# Nanobody mutations against a Thalassovita diguanylate cyclase

The target was a diguanylate cyclase from Thalassovita, possibly a single domain of it.

Target sequence: MNTQDMRAELNDALGRHAAWKIRLREAAISKETDLPVDMIKRDDCCKFGKWLQALPAETRNSTEAQTVQDLHAKFHSVAGNVAEQIAAGQIDGALAALDGQVYKTSSDSLARAVTHWRTSLHR

Starting nanobody, numbered sequentially along the chain: EVQLVESGGGLVQAGGSLRLSCAASGFTFSKYIATWYRQAPGKEREWVAAIISEPSTDYADSVKGRFTISRDNSKNTVYLQMNSLKPEDTAVYYCNVEHKYSPGNEDGYWGQGTQVTVSS

In silico complex, binder last:
Amino acid sequence: MNTQDMRAELNDALGRHAAWKIRLREAAISKETDLPVDMIKRDDCCKFGKWLQALPAETRNSTEAQTVQDLHAKFHSVAGNVAEQIAAGQIDGALAALDGQVYKTSSDSLARAVTHWRTSLHR
Amino acid sequence: EVQLVESGGGLVQAGGSLRLSCAASGFTFSKYIATWYRQAPGKEREWVAAIISEPSTDYADSVKGRFTISRDNSKNTVYLQMNSLKPEDTAVYYCNVEHKYSPGNEDGYWGQGTQVTVSS
């Protein structure tokens, strides 16, 4: 896989993971009944997670890739906990969590790590 | 089968406006997040704006206050109203849809793109 393709995938991941905030807010507002909490909590169900697992071992084991994998899993855990609150009918708690520091830190940390990895790639 | 067709691109002077459309078929539009991306020659594709419903929208910092994303579910169409256009906005603009809550369906659908050219 060439560095241009890797940078494209990292850019797409930034947008897709940023969109989880509006996805979860809409689910809370609409009191969504078909929210797939278990899939949202997992880091291996999304396109980016599958892409990370498919990378060659030497790429996957780099410091940048490992940092992104760890923060990606943490982000999905945080987002999944919000989804769990929505599914349990705890709407006010879910909305507060989306605007809270734990969610913001997990989202921002992932975005910074993905951006750092993309920048470390040359071409 | 899902099809996306972008339209509304063209040549416009800096400071001008364009309205892009993305017409979709073959799915229940309300279950999808719609996203505009753009790509200038020699650059990486960048995310521009996303919508589930009004007011559930988000924008890249570079376009906030200038671009407005909207949707009309009765027409299965997403719009991007682009105001105060700058030469830096020159790119091919792509529409993408993905299922809004199912991570395993993030493989989504893409349109062919529409060219926006902003001259100084």

All structures and binding effects here were computed, and only experiments could confirm them.

## Y101D+E106D

In the nanobody's CDR3, Y101 lay against target R23, A27, E32 and L35, while E106 grazed K47. The pair was predicted to be tolerated, but the starting design remained the template. The pose shifted, with D101 forming a salt bridge to R23 and E106's replacement hydrogen bonding to the R16 backbone. Repulsion between D101 and target E32 may have offset these gains.

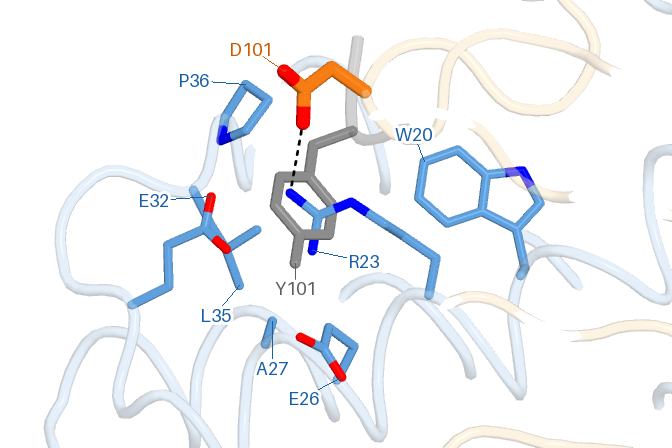
Y101D near target R23, E32 and L35, with the old side chain gray, the new one orange and target residues blue. Here and below, any dashes link polar atoms that lie close in one sampled model; the description keeps to bonds found in a majority of the models.

## I52V+E98K

CDR2's I52 rested on the target helix at I22, R23 and E26, and CDR3's E98 paired with target R16 and R23. Predicted binding was far weaker, with no reliable pose. Lysine facing two arginines was a plausible cause, though the shorter valine may also have loosened the fit.

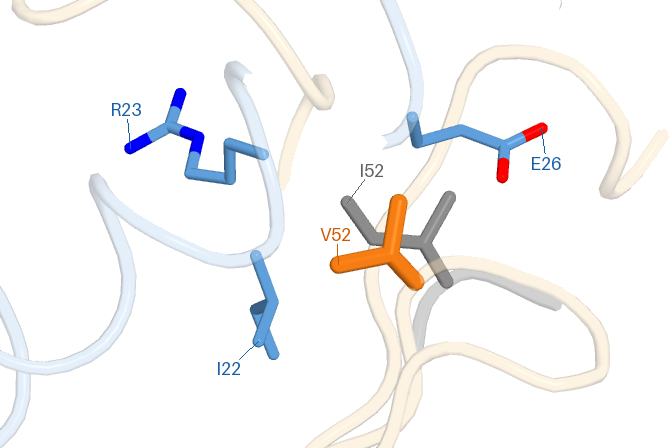
I52V beside target I22, R23 and E26.

## I52R+G104P

Alongside another change at I52, this mutant replaced CDR3's G104, which shared a backbone hydrogen bond with target C45. It was predicted to be very damaging, and no convincing complex emerged. Arginine may have been repelled by target R23, while proline restricts the backbone and has no amide hydrogen to donate.

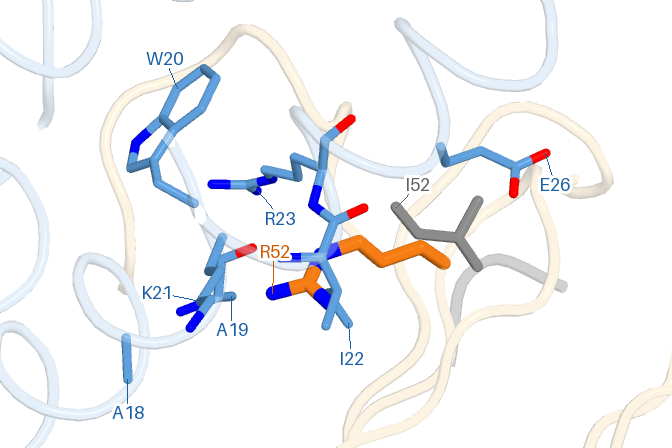
I52R laid onto the template's pose, near target I22, R23 and E26.

## I33F+I52T

CDR1's I33 and CDR2's I52 both contacted target I22 and R23. Replacing them gave much weaker predicted binding and an uncertain pose. A bulky ring next to a smaller, more polar threonine perhaps spoiled their shared nonpolar surface.

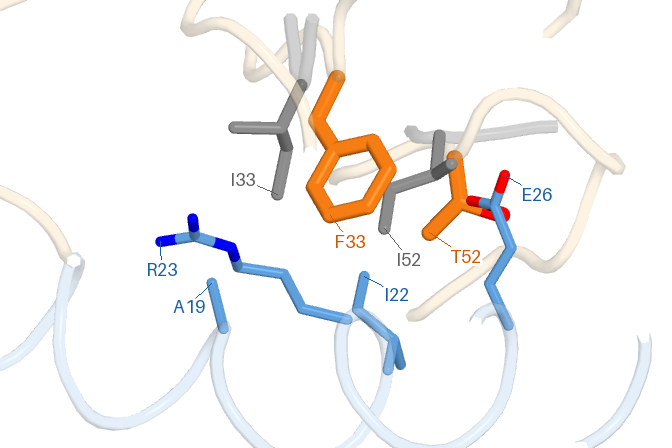
I33F and I52T around target I22, R23 and E26.

## I52P+S102R

Here the helix-facing I52 changed together with CDR3's S102, which brushed target P36. Predicted binding was weaker, and the nanobody could not be placed reliably. Proline may have distorted CDR2, or arginine may have crowded the interface.

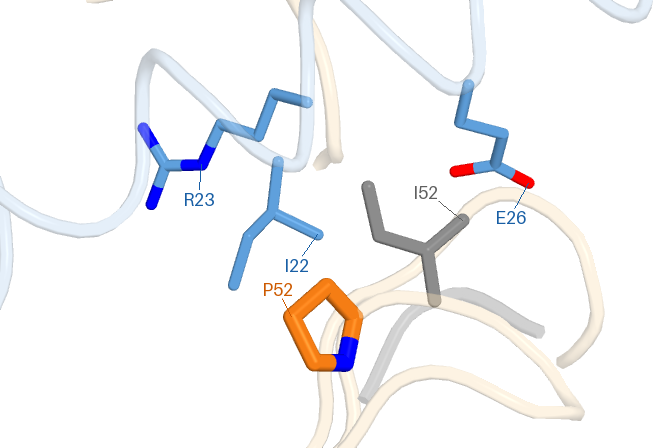
I52P next to target I22, R23 and E26.

## I33F+K100Q

I33 sat on target I22 and R23, and CDR3's K100 made a backbone hydrogen bond with R23. The combination was predicted to be strongly damaging, again without a trustworthy pose. Glutamine could in principle keep that bond, so suspicion fell on the recurring phenylalanine, although it was never tested alone.

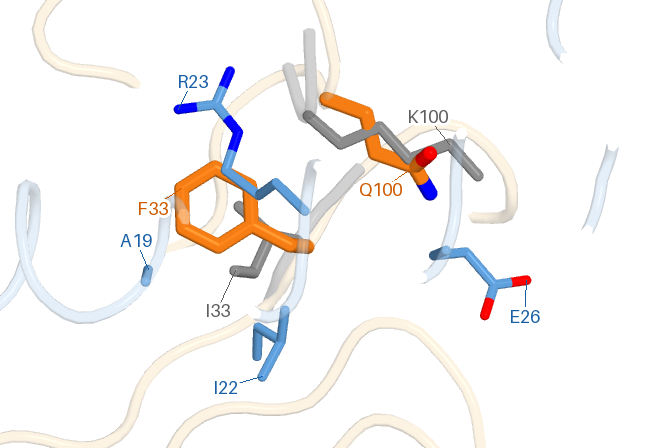
I33F and K100Q near target I22, R23 and E26.

## S56N+H99P

CDR2's S56 hydrogen bonded to target E26, and CDR3's H99 only skimmed R23. Predicted binding was stronger, making this mutant the template. N56 lay against target I22 and R25, hydrogen bonding to R25 and the I22 backbone, while P99 still hardly reached R23. The longer amide may have fitted the helix better, and proline may have steadied CDR3.

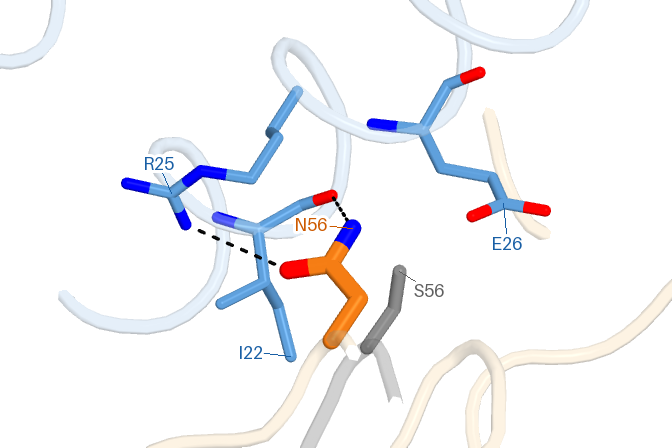
S56N beside target I22, R25 and E26.

## G108D

G108 in CDR3 had no consistent contact with the target. Aspartate there was predicted to be damaging, so it was not kept. D108 did form a salt bridge with target R16, which left the result unexplained by contacts. Losing glycine's flexibility was one possible cost.

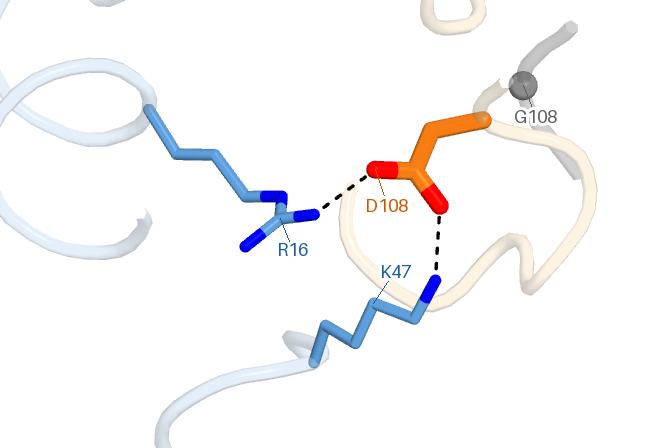
G108D with target R16 and K47.

## T57I+P103E

CDR2's T57 grazed target I22, while CDR3's P103 nestled against W20 and M39. Predicted binding fell sharply. I57 remained peripheral, and E103 kept M39 but lost W20. Swapping a rigid nonpolar ring for a charge probably suited this hydrophobic patch poorly.

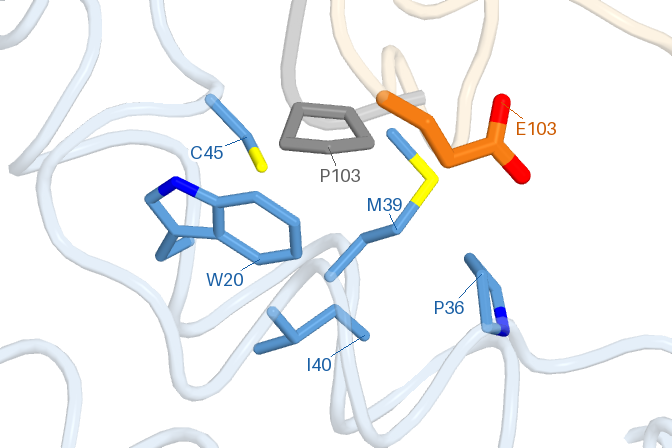
P103E among target W20, P36, M39 and I40.

## D58A

CDR2's D58 made only glancing contact with target A18 and I22. Alanine was predicted to be advantageous and joined the template. A58 settled against I22, while nanobody S102 gained a backbone hydrogen bond with target R23. A small nonpolar group likely suited this spot better than a carboxylate with no charged partner.

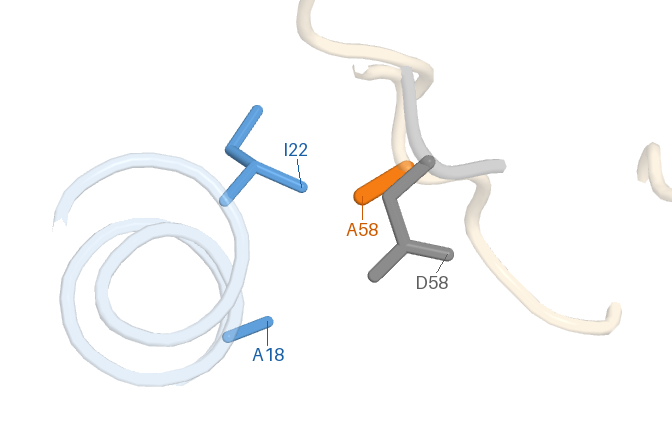
D58A facing target A18 and I22.

## N56P+Y101M

Nanobody N56 contacted target R25 and I22, hydrogen bonding to the latter's backbone, and Y101 covered E26, A27, E32 and L35. This mutant had far weaker predicted binding and no dependable pose. Proline could not reproduce the amide's hydrogen bonding, and methionine lacked the ring's broad face, so either might have contributed.

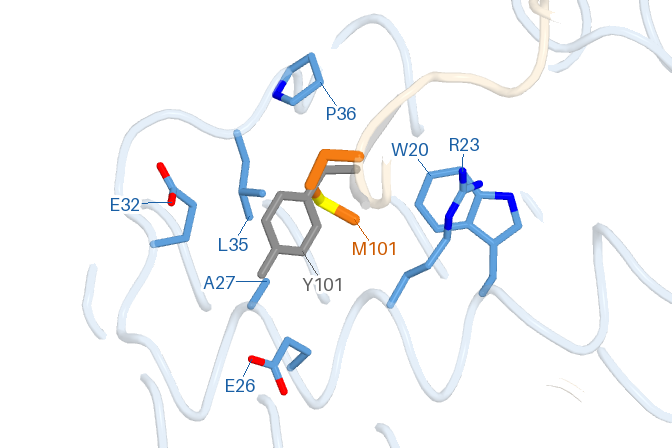
Y101M near target E26, A27, E32 and L35.

## A50P+S53L

In CDR2, A50 lightly touched target I22 and S53 hydrogen bonded to E26. The pair was predicted to be severely damaging. P50 pressed closer to I22, but L53 hardly met E26. The lost hydrogen bond, or backbone strain from proline, probably outweighed the added packing.

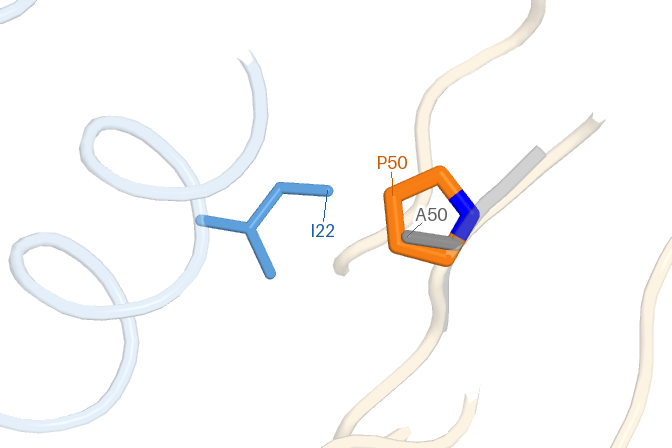
A50P beside target I22.

## G104T+G108D

Nanobody G104 now only brushed target C45 and C46, and G108 still had no steady partner. Together the mutations strengthened predicted binding, and both entered the template. T104 made a backbone-to-backbone hydrogen bond with target K47, D108 paired with R16, and P103 gained contact with P36.

G108D alone had been unfavorable on the template that preceded D58A. Threonine may therefore have supplied the gain or repositioned the loop so that aspartate helped, but G104T was never tested separately.

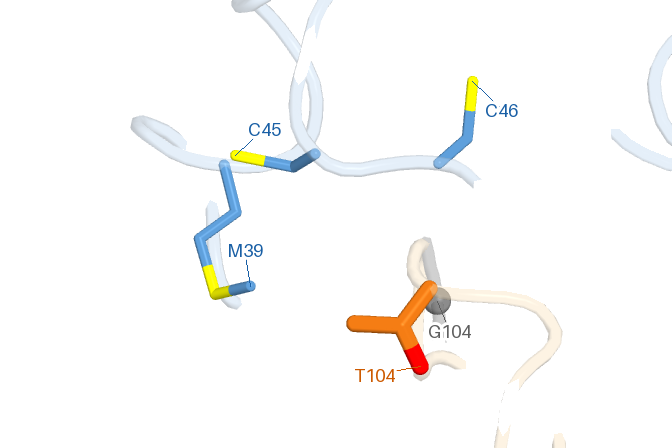
G104T near target M39, C45 and C46.

## Y101L+N105D

In CDR3, Y101 spanned target A27, E32 and L35, and N105 leaned on R16. Predicted binding became much weaker. L101 retained only E32, while D105 stayed on R16 and hydrogen bonded to the K47 backbone. Reduced coverage was a possible cause, though aspartate at 101 had earlier been tolerated with a different partner mutation and a shifted pose.

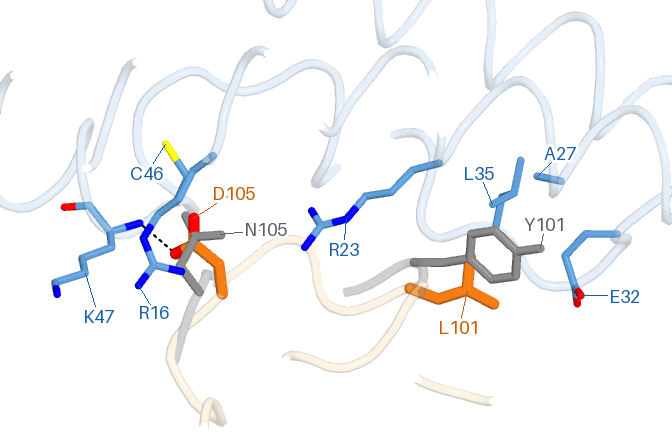
Y101L and N105D with target R16, A27, E32, L35 and K47.

## S53N+S102W

Nanobody S53 hydrogen bonded to target E26, and S102 bonded to R23 through the backbone. Enlarging both was predicted to be highly damaging. N53 kept the E26 bond, and W102 reached target W20, R23, L24, L35, P36 and I40. However, nanobody I33 lost I22 and K100 lost its salt bridge to E26, suggesting that the added bulk displaced existing contacts.

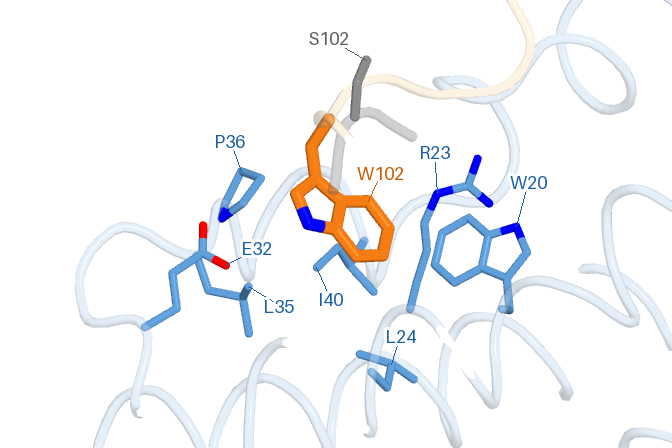
S102W among target W20, R23, L24, L35, P36 and I40.

## A58M+N105L

Nanobody A58 rested on target I22, and N105 on R16. Much weaker binding was predicted for this mutant. M58 spread across target A18, A19 and I22, while L105 left R16 for K47 and K50. The nanobody's K100 salt bridge and S102 backbone bond disappeared, so the new side chains may have pushed CDR3 out of position.

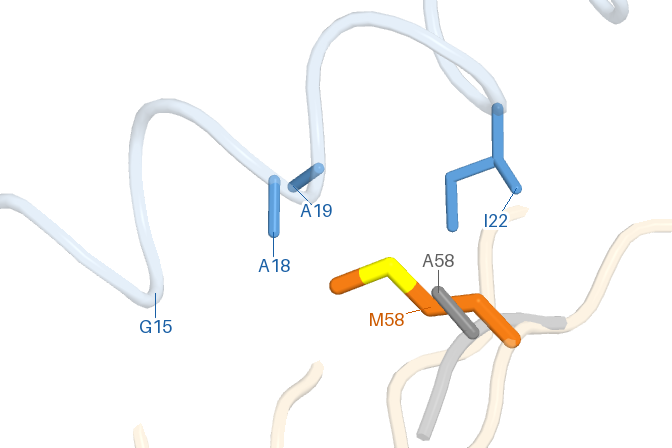
A58M against target A18, A19 and I22.

## The resulting design

The best design carried S56N+D58A+H99P+G104T+G108D. Its predicted binding was far stronger than the starting nanobody's, and its interface was modelled with confidence.

Final sequence: EVQLVESGGGLVQAGGSLRLSCAASGFTFSKYIATWYRQAPGKEREWVAAIISEPNTAYADSVKGRFTISRDNSKNTVYLQMNSLKPEDTAVYYCNVEPKYSPTNEDDYWGQGTQVTVSS

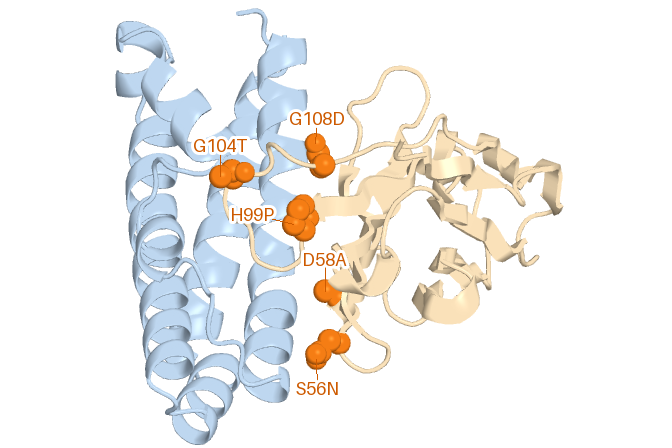
The final complex, with the target pale blue, the nanobody pale orange and the mutated side chains as orange spheres.

## What the predictions favored

The core of the site was the target helix bearing I22, R23 and E26. The predictions favored moderately sized nonpolar side chains against it, namely nanobody I33, I52 and the small A58, with polar S53 and N56 hydrogen bonding to E26. Framework W47 added packing on target G15 and A18.

In CDR3, they favored P99, K100 and a small S102 making backbone hydrogen bonds with target R23. Y101 covered target A27, E32 and L35, P103 occupied the nonpolar patch of W20, P36, M39 and I40, and T104 bonded to the K47 backbone.

Complementary charges completed the interface. Nanobody E98 and D108 paired with target R16, E44 with R7, E106 with K50, and K100 with E26. D108 appeared in an improved design only alongside T104, so a new salt bridge was not enough in itself.

The predictions argued against replacing nanobody I52, adding bulk at 33, 58 or 102, placing a positive charge at 98 or an acid at 103, and putting proline at 50, 56 or 104. These warnings came from paired mutations, so individual blame remained uncertain. Overall, modest changes that preserved the fit along the helix fared better than large side chains that gained contacts while existing ones were lost.